# Substitutions in an antibody against an EthD domain protein

The target is an EthD domain-containing protein from Herpotrichiellaceae: MSAGRQPYIRISIFIKRKPGTSSEEFHTHWSGVHADVVRSLPGYLHLCKRYTQFHALPEYQDQEKVMGLPVLPFDGIVEIWIESVDKYVRHVSQEDIVKALAADEQQFMTREDAFIMVGYETLEIGEPVPGFA

The starting antibody Fv has a heavy chain (HC) and a light chain (LC), each numbered sequentially: VH: EVKLVESGGDLVKPGGSLKLSCAASGFTFSKHIMSWVRQTPDKRLEWVATIIYSGSESYYPDSVKGRFTISRDNAKNTLYLQIDSLKSEDTAIYFCARGGKDGGYDYWGQGTSVTVSS VL: DIVMTQSPATLSVTPGDRVSLSCRASQTVEKDLHWYQQKSHESPRLLIKFASTLESGIPSRFSGSGSGSDFTLSINSVEPEDVGVYYCQNNFYFPLTFGGGTKLEIK

Predicted complex (target, then binder):
Amino acid sequence: MSAGRQPYIRISIFIKRKPGTSSEEFHTHWSGVHADVVRSLPGYLHLCKRYTQFHALPEYQDQEKVMGLPVLPFDGIVEIWIESVDKYVRHVSQEDIVKALAADEQQFMTREDAFIMVGYETLEIGEPVPGFA
Amino acid sequence: EVKLVESGGDLVKPGGSLKLSCAASGFTFSKHIMSWVRQTPDKRLEWVATIIYSGSESYYPDSVKGRFTISRDNAKNTLYLQIDSLKSEDTAIYFCARGGKDGGYDYWGQGTSVTVSS
Amino acid sequence: DIVMTQSPATLSVTPGDRVSLSCRASQTVEKDLHWYQQKSHESPRLLIKFASTLESGIPSRFSGSGSGSDFTLSINSVEPEDVGVYYCQNNFYFPLTFGGGTKLEIK
């Protein structure tokens, strides 16, 4: 029996590495320096209930298809769990926050090429995320 | 044991400069954001600088922006604060504070005293 | 800038009293509000994170409540060692701002 709909709204942001940046440079900067920037920003630890990075494996991203399906042309997915889209967007749209994120994003990704999906999860197999209630 | 030890505080004249240091031990320094927080003679606390893990980004309130520069040397486990164009309002005890992984400043040094006086 | 206003400025109590210290933010800070204790001749010490989460090693007589703009630190039975100044801190917006403090003293 599934555990059903999980708490929080999930935002998925599909990102591409900056032209001229190697895959290794992108993934290292993103999980290192950029993750540090996110954790240092006011309000993030409160608003962001879970933050994960999906790192696309280069050997699969270089293929046209995997399992008979076209490969999405993205290098990673930012996954963020939040209580309210309006509160989150309002917070991250503040000038100082926008400036801090943009300053680092310009080092490793092309923001203009990003795509977003907003939804919820249902747990069908496995255990709930610890601490989600 | 987490330990933060500040040094470099002194008596200086207005317009002068100082460099404060904070020696860190007992934890993985490079995995924590670090801040400077000062306490003025009236006992008020004021945040003055924050630097991220790598040292590549730093943040300041308007009151010190352009005059204060926070930096870190992760190989030496040392945090710094360069204080230029000192004003009498900068008279304070300067604390090195560690950013906890779960928020808040979970460890503070004992502070170093800066006095700006003609 | 978010102004953090603490009241009262000084609170004189008898050991065993239940006390409440107030912190008010000029704008909502949600629950991104921390409390610190500073004893005489010491550095500040983190007591409570995110308005209500007790820091490891802090006695259970301390508790925090509130969200938005109104916050309370409570001590359900004051001990002599609780003498000191208590500060709240906005951690939701730059600049990160502290309240002016509440001095707790024993009669």

Every structure and binding outcome here is predicted, not measured.

1. How do HC Ile33Gly and LC Lys31Gly, Asp32Pro and Phe50Asn together affect the starting antibody? HC Ile33 rests on target Ser40. All three LC residues touch target His46, while Asp32 also hydrogen bonds to the target's Gly43 backbone and Phe50 meets its Leu45. The variant probably falls far below the parent sequence, and no reliable complex emerges. Stripping so much from around His46 is a plausible cause, but no single substitution can be blamed.

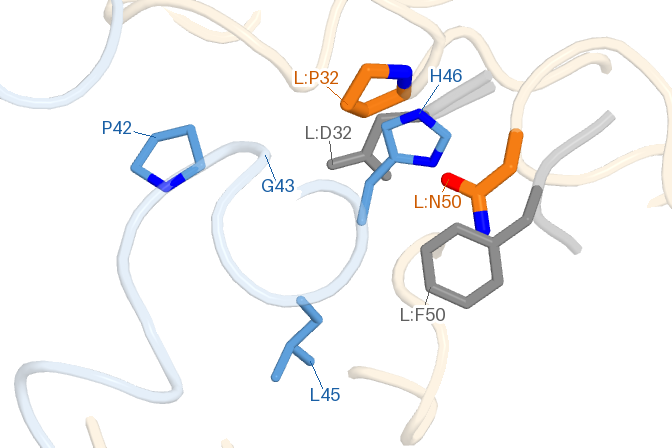
LC Asp32Pro and Phe50Asn near target Gly43, Leu45 and His46, with old side chains in gray, new ones in orange and target residues in blue. Each close-up shows one of several predicted models, with close polar atoms joined by dashes; only those that persist from model to model count as bonds in the text.

2. Is HC Gly103Asp, at a CDR-H3 position that grazes target Leu45, an improvement? No, it is a predicted step backward. The aspartate also only brushes Leu45, so the contacts explain little. The loop may need glycine's flexibility.

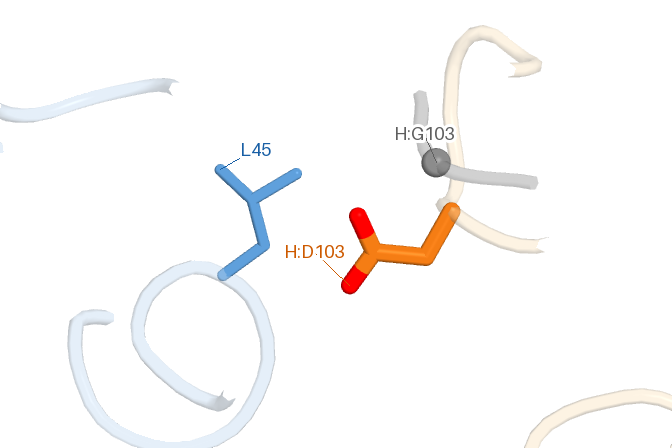
HC Gly103Asp beside target Leu45.

3. Would LC Phe92Gly cost the antibody binding, given that this CDR-L3 ring lies against target Gly43, Leu47 and His91? Yes, a large loss is predicted, and the antibody has no convincing placement. Glycine removes the ring and loosens the backbone, which suggests that the phenylalanine anchors this loop to the target.

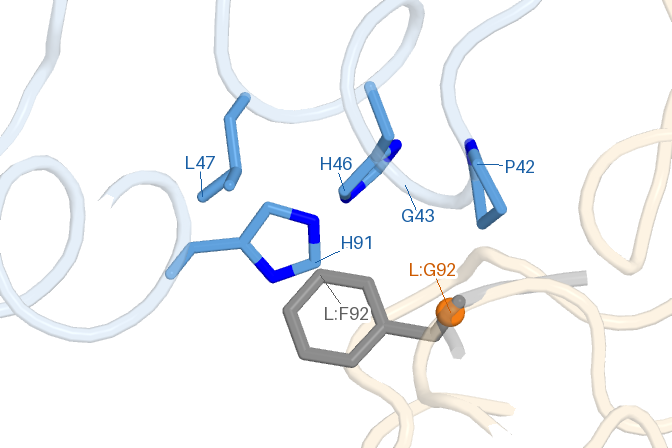
LC Phe92Gly with target Gly43, Leu47 and His91.

4. Is a variant with HC Ile52Phe and Tyr53Arg plus LC Asp32Glu and Phe50Gln better, worse or tied? HC Ile52 skims the target helix from Val33 to Ser40, and HC Tyr53 leans on its Asp36. The two LC residues contact target Gly43, Leu45 and His46 between them. The prediction is much worse, with no dependable binding geometry. Both chains change at once, so the cause stays unresolved.

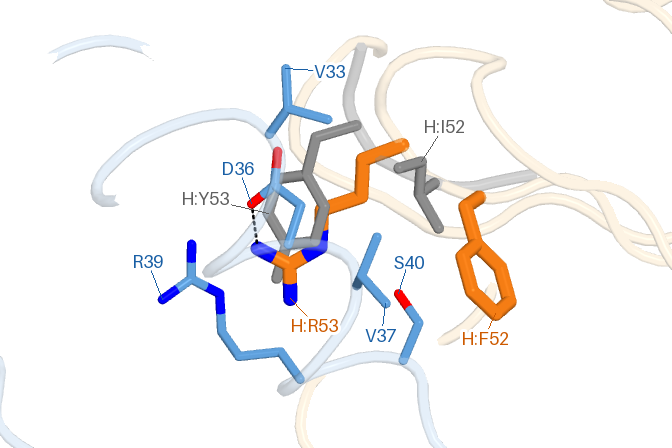
HC Tyr53Arg and Ile52Phe along target Val33, Asp36, Val37, Arg39 and Ser40.

5. Is it harmful or helpful to combine HC Tyr53Trp, Tyr59Leu and Asp102Met with LC Asp32Trp? The HC residues touch target Asp36, Ala100 and, faintly, Leu45, respectively, while LC Asp32 bonds to target Gly43. Very harmful, by the prediction, which cannot settle on a complex. A bulky tryptophan could disrupt the bond to Gly43, though the other substitutions may contribute.

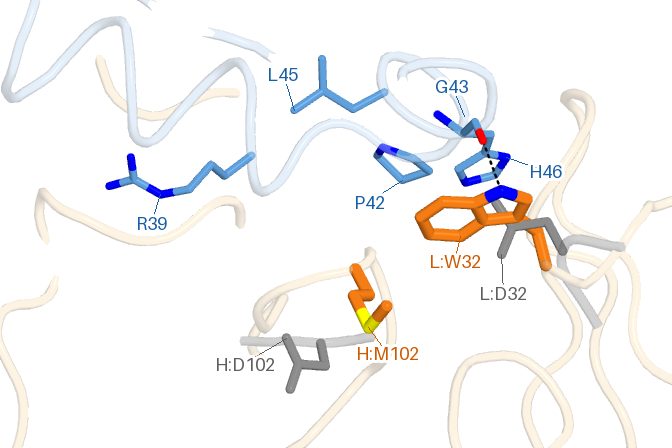
LC Asp32Trp and HC Asp102Met near target Gly43, Leu45 and His46.

6. Would LC Asp32Asn alone impair recognition, at the CDR-L1 position that bonds to target Gly43 and sits against His46? Yes, predicted recognition is severely impaired, and no trustworthy arrangement remains. Asparagine is nearly the same size but is neutral and a weaker hydrogen bond acceptor. Together with the variants carrying proline, glutamate and tryptophan here, this suggests a need for both aspartate's charge and its short reach.

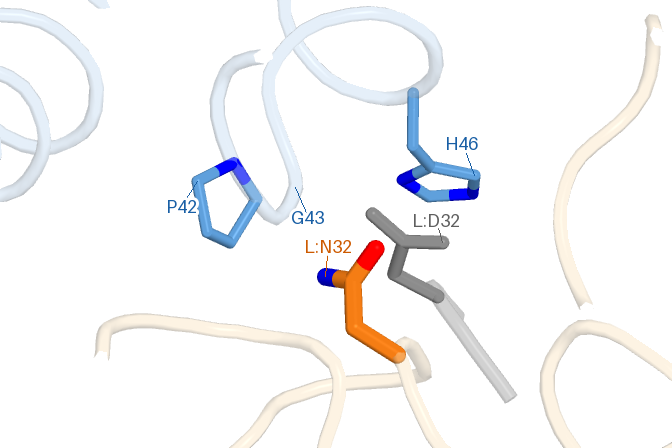
LC Asp32Asn with target Pro42, Gly43 and His46.

7. How does LC Phe94Trp, in CDR-L3 where the ring rests on target Pro42, compare with the parent sequence? It probably outperforms it by a wide margin, and it becomes the new parent. The tryptophan spans target Leu41, Pro42, Asp96 and Ala100. LC Leu96 loses touch with Pro42, but HC Ile33 and Tyr53 now reach target Arg39, and HC Glu57 reaches target Val37. The larger ring likely fills the space between the target's loop and a neighboring helix more completely.

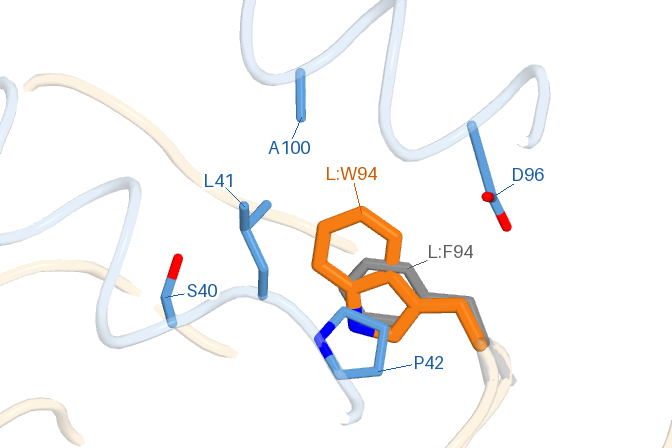
LC Phe94Trp among target Leu41, Pro42, Asp96 and Ala100.

8. Does HC Tyr53Lys improve on a CDR-H2 tyrosine that contacts target Asp36 and Arg39, with a backbone hydrogen bond to Asp36? Yes, an improvement is predicted, and it is carried forward. Lysine keeps the backbone bond and adds a salt bridge to Asp36. That attraction seems to outweigh having a positive charge near Arg39.

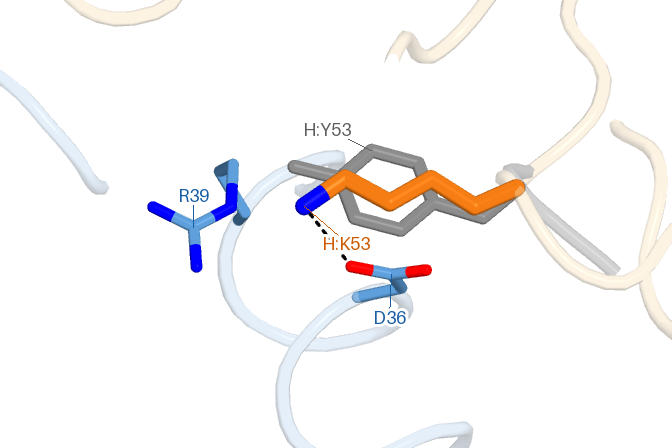
HC Tyr53Lys with target Asp36 and Arg39.

9. Would HC Ile33Arg, Lys53Ala, Glu57Tyr and Asp102Glu together give up binding? Ile33 touches target Arg39 and Ser40, and Lys53 pairs with target Asp36. Glu57 meets target Val37 but lies near the like-charged Asp104, while HC Asp102 has no steady contact. No, predicted binding increases, and all four join the parent sequence. HC Tyr57 covers target Val33, Val37, Ala103 and Asp104, hydrogen bonding to Asp104 and the Ala103 backbone. HC Arg33 keeps only Ser40, Ala53 loses the salt bridge and Glu102 stays out of contact, while HC Ser54 gains a backbone bond to Asp36. Trading charge repulsion for a well-seated tyrosine may explain the gain, though this variant cannot isolate it.

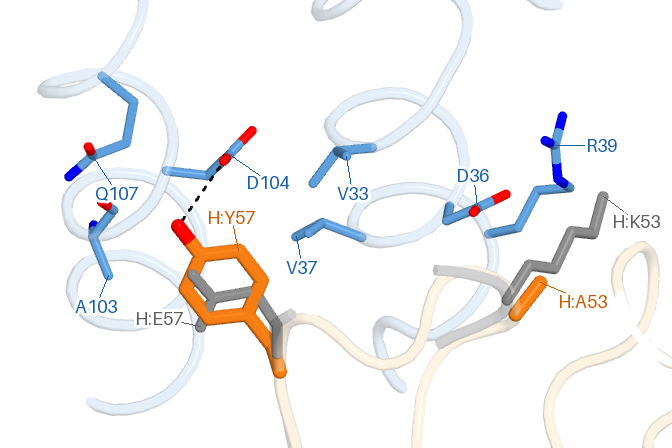
HC Glu57Tyr and Lys53Ala with target Val33, Asp36, Val37, Ala103 and Asp104.

10. Does HC Ala53Asn come out better, worse or tied, where alanine hardly reaches target Asp36? It is roughly a predicted tie, so the parent sequence stays. Asparagine lies against Asp36 and hydrogen bonds to it, but HC Ser54 loses its own bond to that residue. One interaction appears simply to replace another.

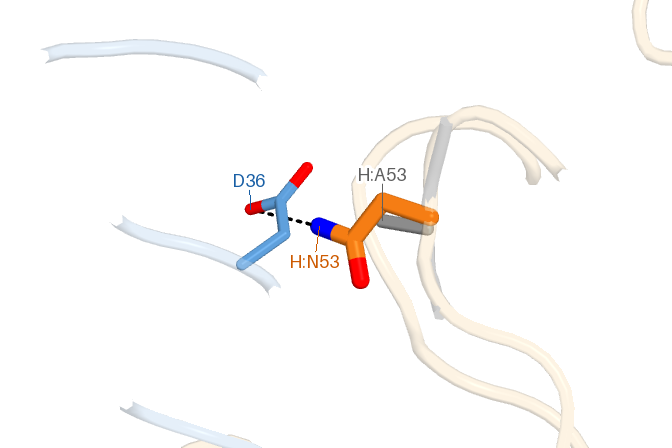
HC Ala53Asn beside target Asp36.

11. Does HC Tyr59Val help or harm, replacing a CDR-H2 ring that sits on target Ala100? It apparently does great harm to predicted binding. Valine only grazes target Asp96, and the contacts around it shift. HC Lys31 gains a salt bridge to target Asp36, HC Ile52 moves from Asp36 to Ser40, and HC Ser54 loses its bond. HC Tyr57 leaves target Val33 and bonds to Asp96. The ring at position 59 probably holds the loop in place, and the new polar contacts do not compensate.

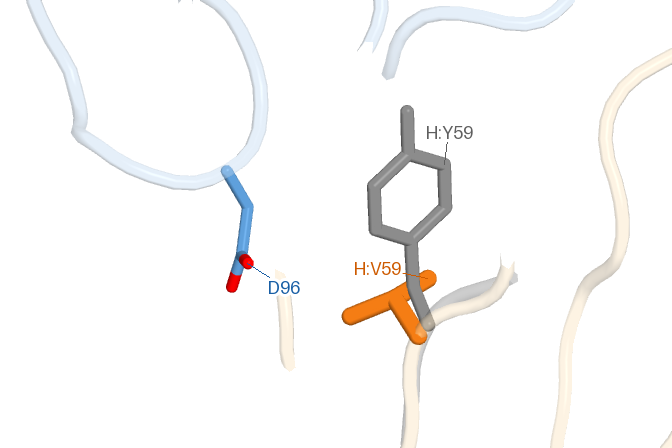
HC Tyr59Val near target Asp96, with the old binder laid onto the new pose.

12. Would recognition suffer from HC Tyr57Gly, at the ring that links target Val33 and Val37 with Ala103 and Asp104? Yes, it is predicted to weaken. Glycine makes no lasting contact, and the HC Ser54 bond to target Asp36 disappears too. This supports a real contribution from the tyrosine's packing and hydrogen bonds.

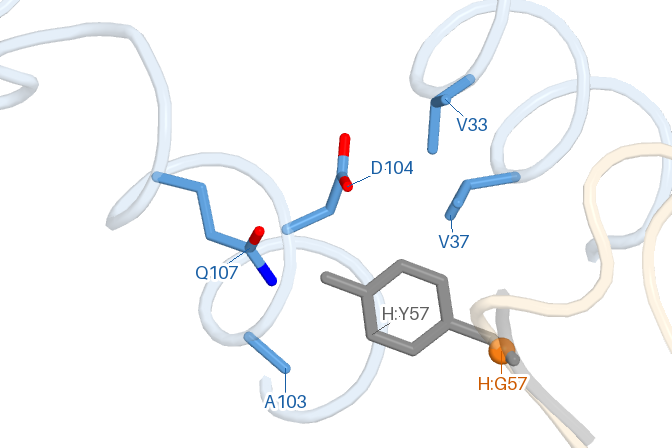
HC Tyr57Gly with target Val33, Val37, Ala103 and Asp104.

13. What is the effect of HC Ser54Tyr and Tyr57Gly with LC Asn91Thr and Trp94Phe? HC Ser54 and LC Asn91 make backbone bonds to target Asp36 and Gly43, respectively, and the two rings each cover four target residues. The variant probably underperforms the parent sequence badly. Both backbone bonds survive, and HC Tyr54 adds contact with target Gly32, Val33 and Asp36. However, HC Gly57 holds nothing, LC Phe94 keeps only target Pro42 and Asp96, and three LC contacts with target His46 vanish. Undoing two favorable rings likely accounts for much of the drop.

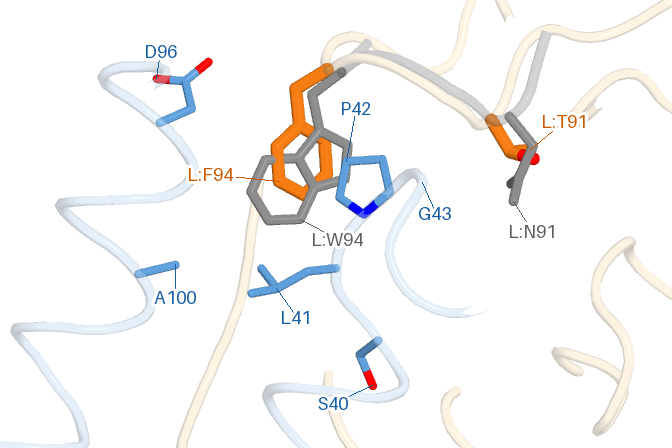
LC Trp94Phe and Asn91Thr with target Leu41, Pro42, Gly43, Asp96 and Ala100.

14. Are HC His32Ser, Ile52Thr and Ala53Glu with LC Asn91Trp an improvement? HC His32 has no stable contact, Ile52 touches target Asp36 and Val37, and Ala53 brushes Asp36. LC Asn91 bonds through its backbone to target Gly43. No, the prediction is a step down. HC Glu53 forms a salt bridge with target Arg39 but sits close to the negative Asp36. HC Thr52 loses Val37 and HC Tyr59 leaves target Ala100, although HC Arg33 gains a bond to the Arg39 backbone and LC Trp91 keeps its bond to Gly43. Repulsion and lost packing may both count.

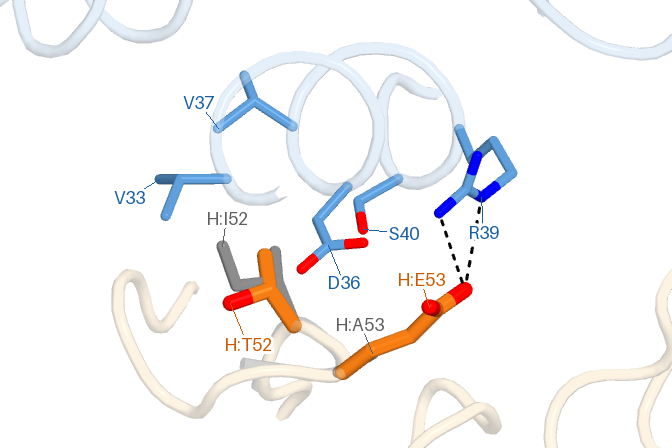
HC Ile52Thr and Ala53Glu with target Asp36, Val37 and Arg39.

15. Does LC Asn91Leu sacrifice binding, when this residue meets target Gly43 only backbone to backbone? Yes, some predicted binding is lost. That bond persists, but LC Asp32 loses its bond to Gly43, LC Phe92 leaves target His46, and HC Ser54 releases target Asp36. Asparagine may help position its neighbors in a way leucine cannot.

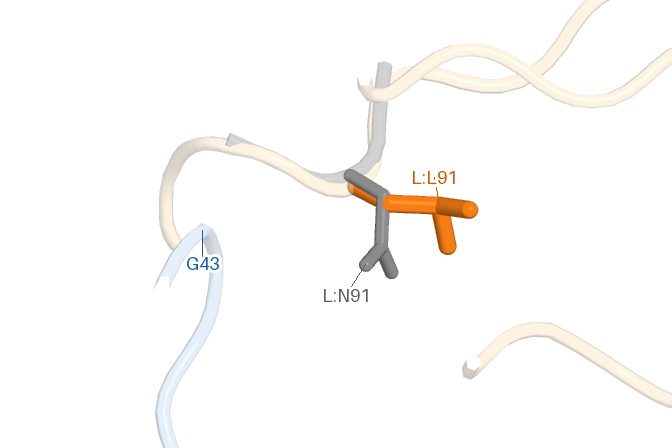
LC Asn91Leu beside target Gly43.

The best design overall is variant 9, which carries HC Ile33Arg, Tyr53Ala, Glu57Tyr and Asp102Glu with LC Phe94Trp. Its interface is modelled with confidence, and it is predicted to bind far better than the starting antibody: VH: EVKLVESGGDLVKPGGSLKLSCAASGFTFSKHRMSWVRQTPDKRLEWVATIIASGSYSYYPDSVKGRFTISRDNAKNTLYLQIDSLKSEDTAIYFCARGGKEGGYDYWGQGTSVTVSS VL: DIVMTQSPATLSVTPGDRVSLSCRASQTVEKDLHWYQQKSHESPRLLIKFASTLESGIPSRFSGSGSGSDFTLSINSVEPEDVGVYYCQNNFYWPLTFGGGTKLEIK

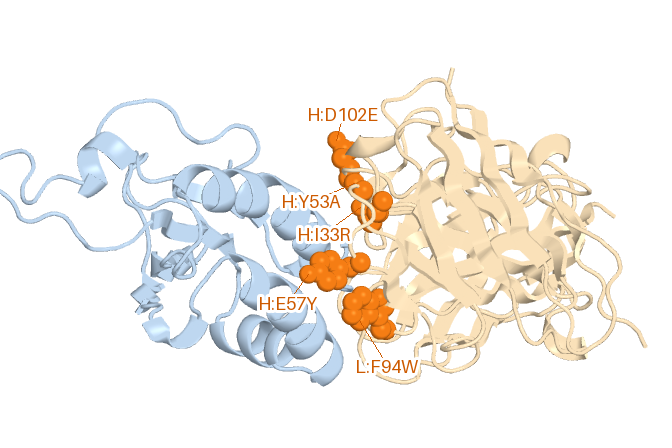
The final complex, with the target in pale blue, the antibody in pale orange and the side chains that differ from the start as orange spheres.

The predictions favor aromatic side chains at four positions: LC Trp94 over target Leu41, Pro42, Asp96 and Ala100; LC Phe92 against target Gly43, Leu47 and His91; HC Tyr59 on target Ala100; and HC Tyr57 between target Val37 and Asp104. Around target Gly43 they favor aspartate at LC position 32 and asparagine at LC position 91. HC position 53 is more tolerant, accepting lysine, alanine or asparagine beside target Asp36.

The predictions argue against shrinking those rings, neutralizing LC Asp32 or putting aspartate at HC position 103. Acidic side chains next to target Asp36 or Asp104 also look unfavorable, though that evidence comes only from combined substitutions.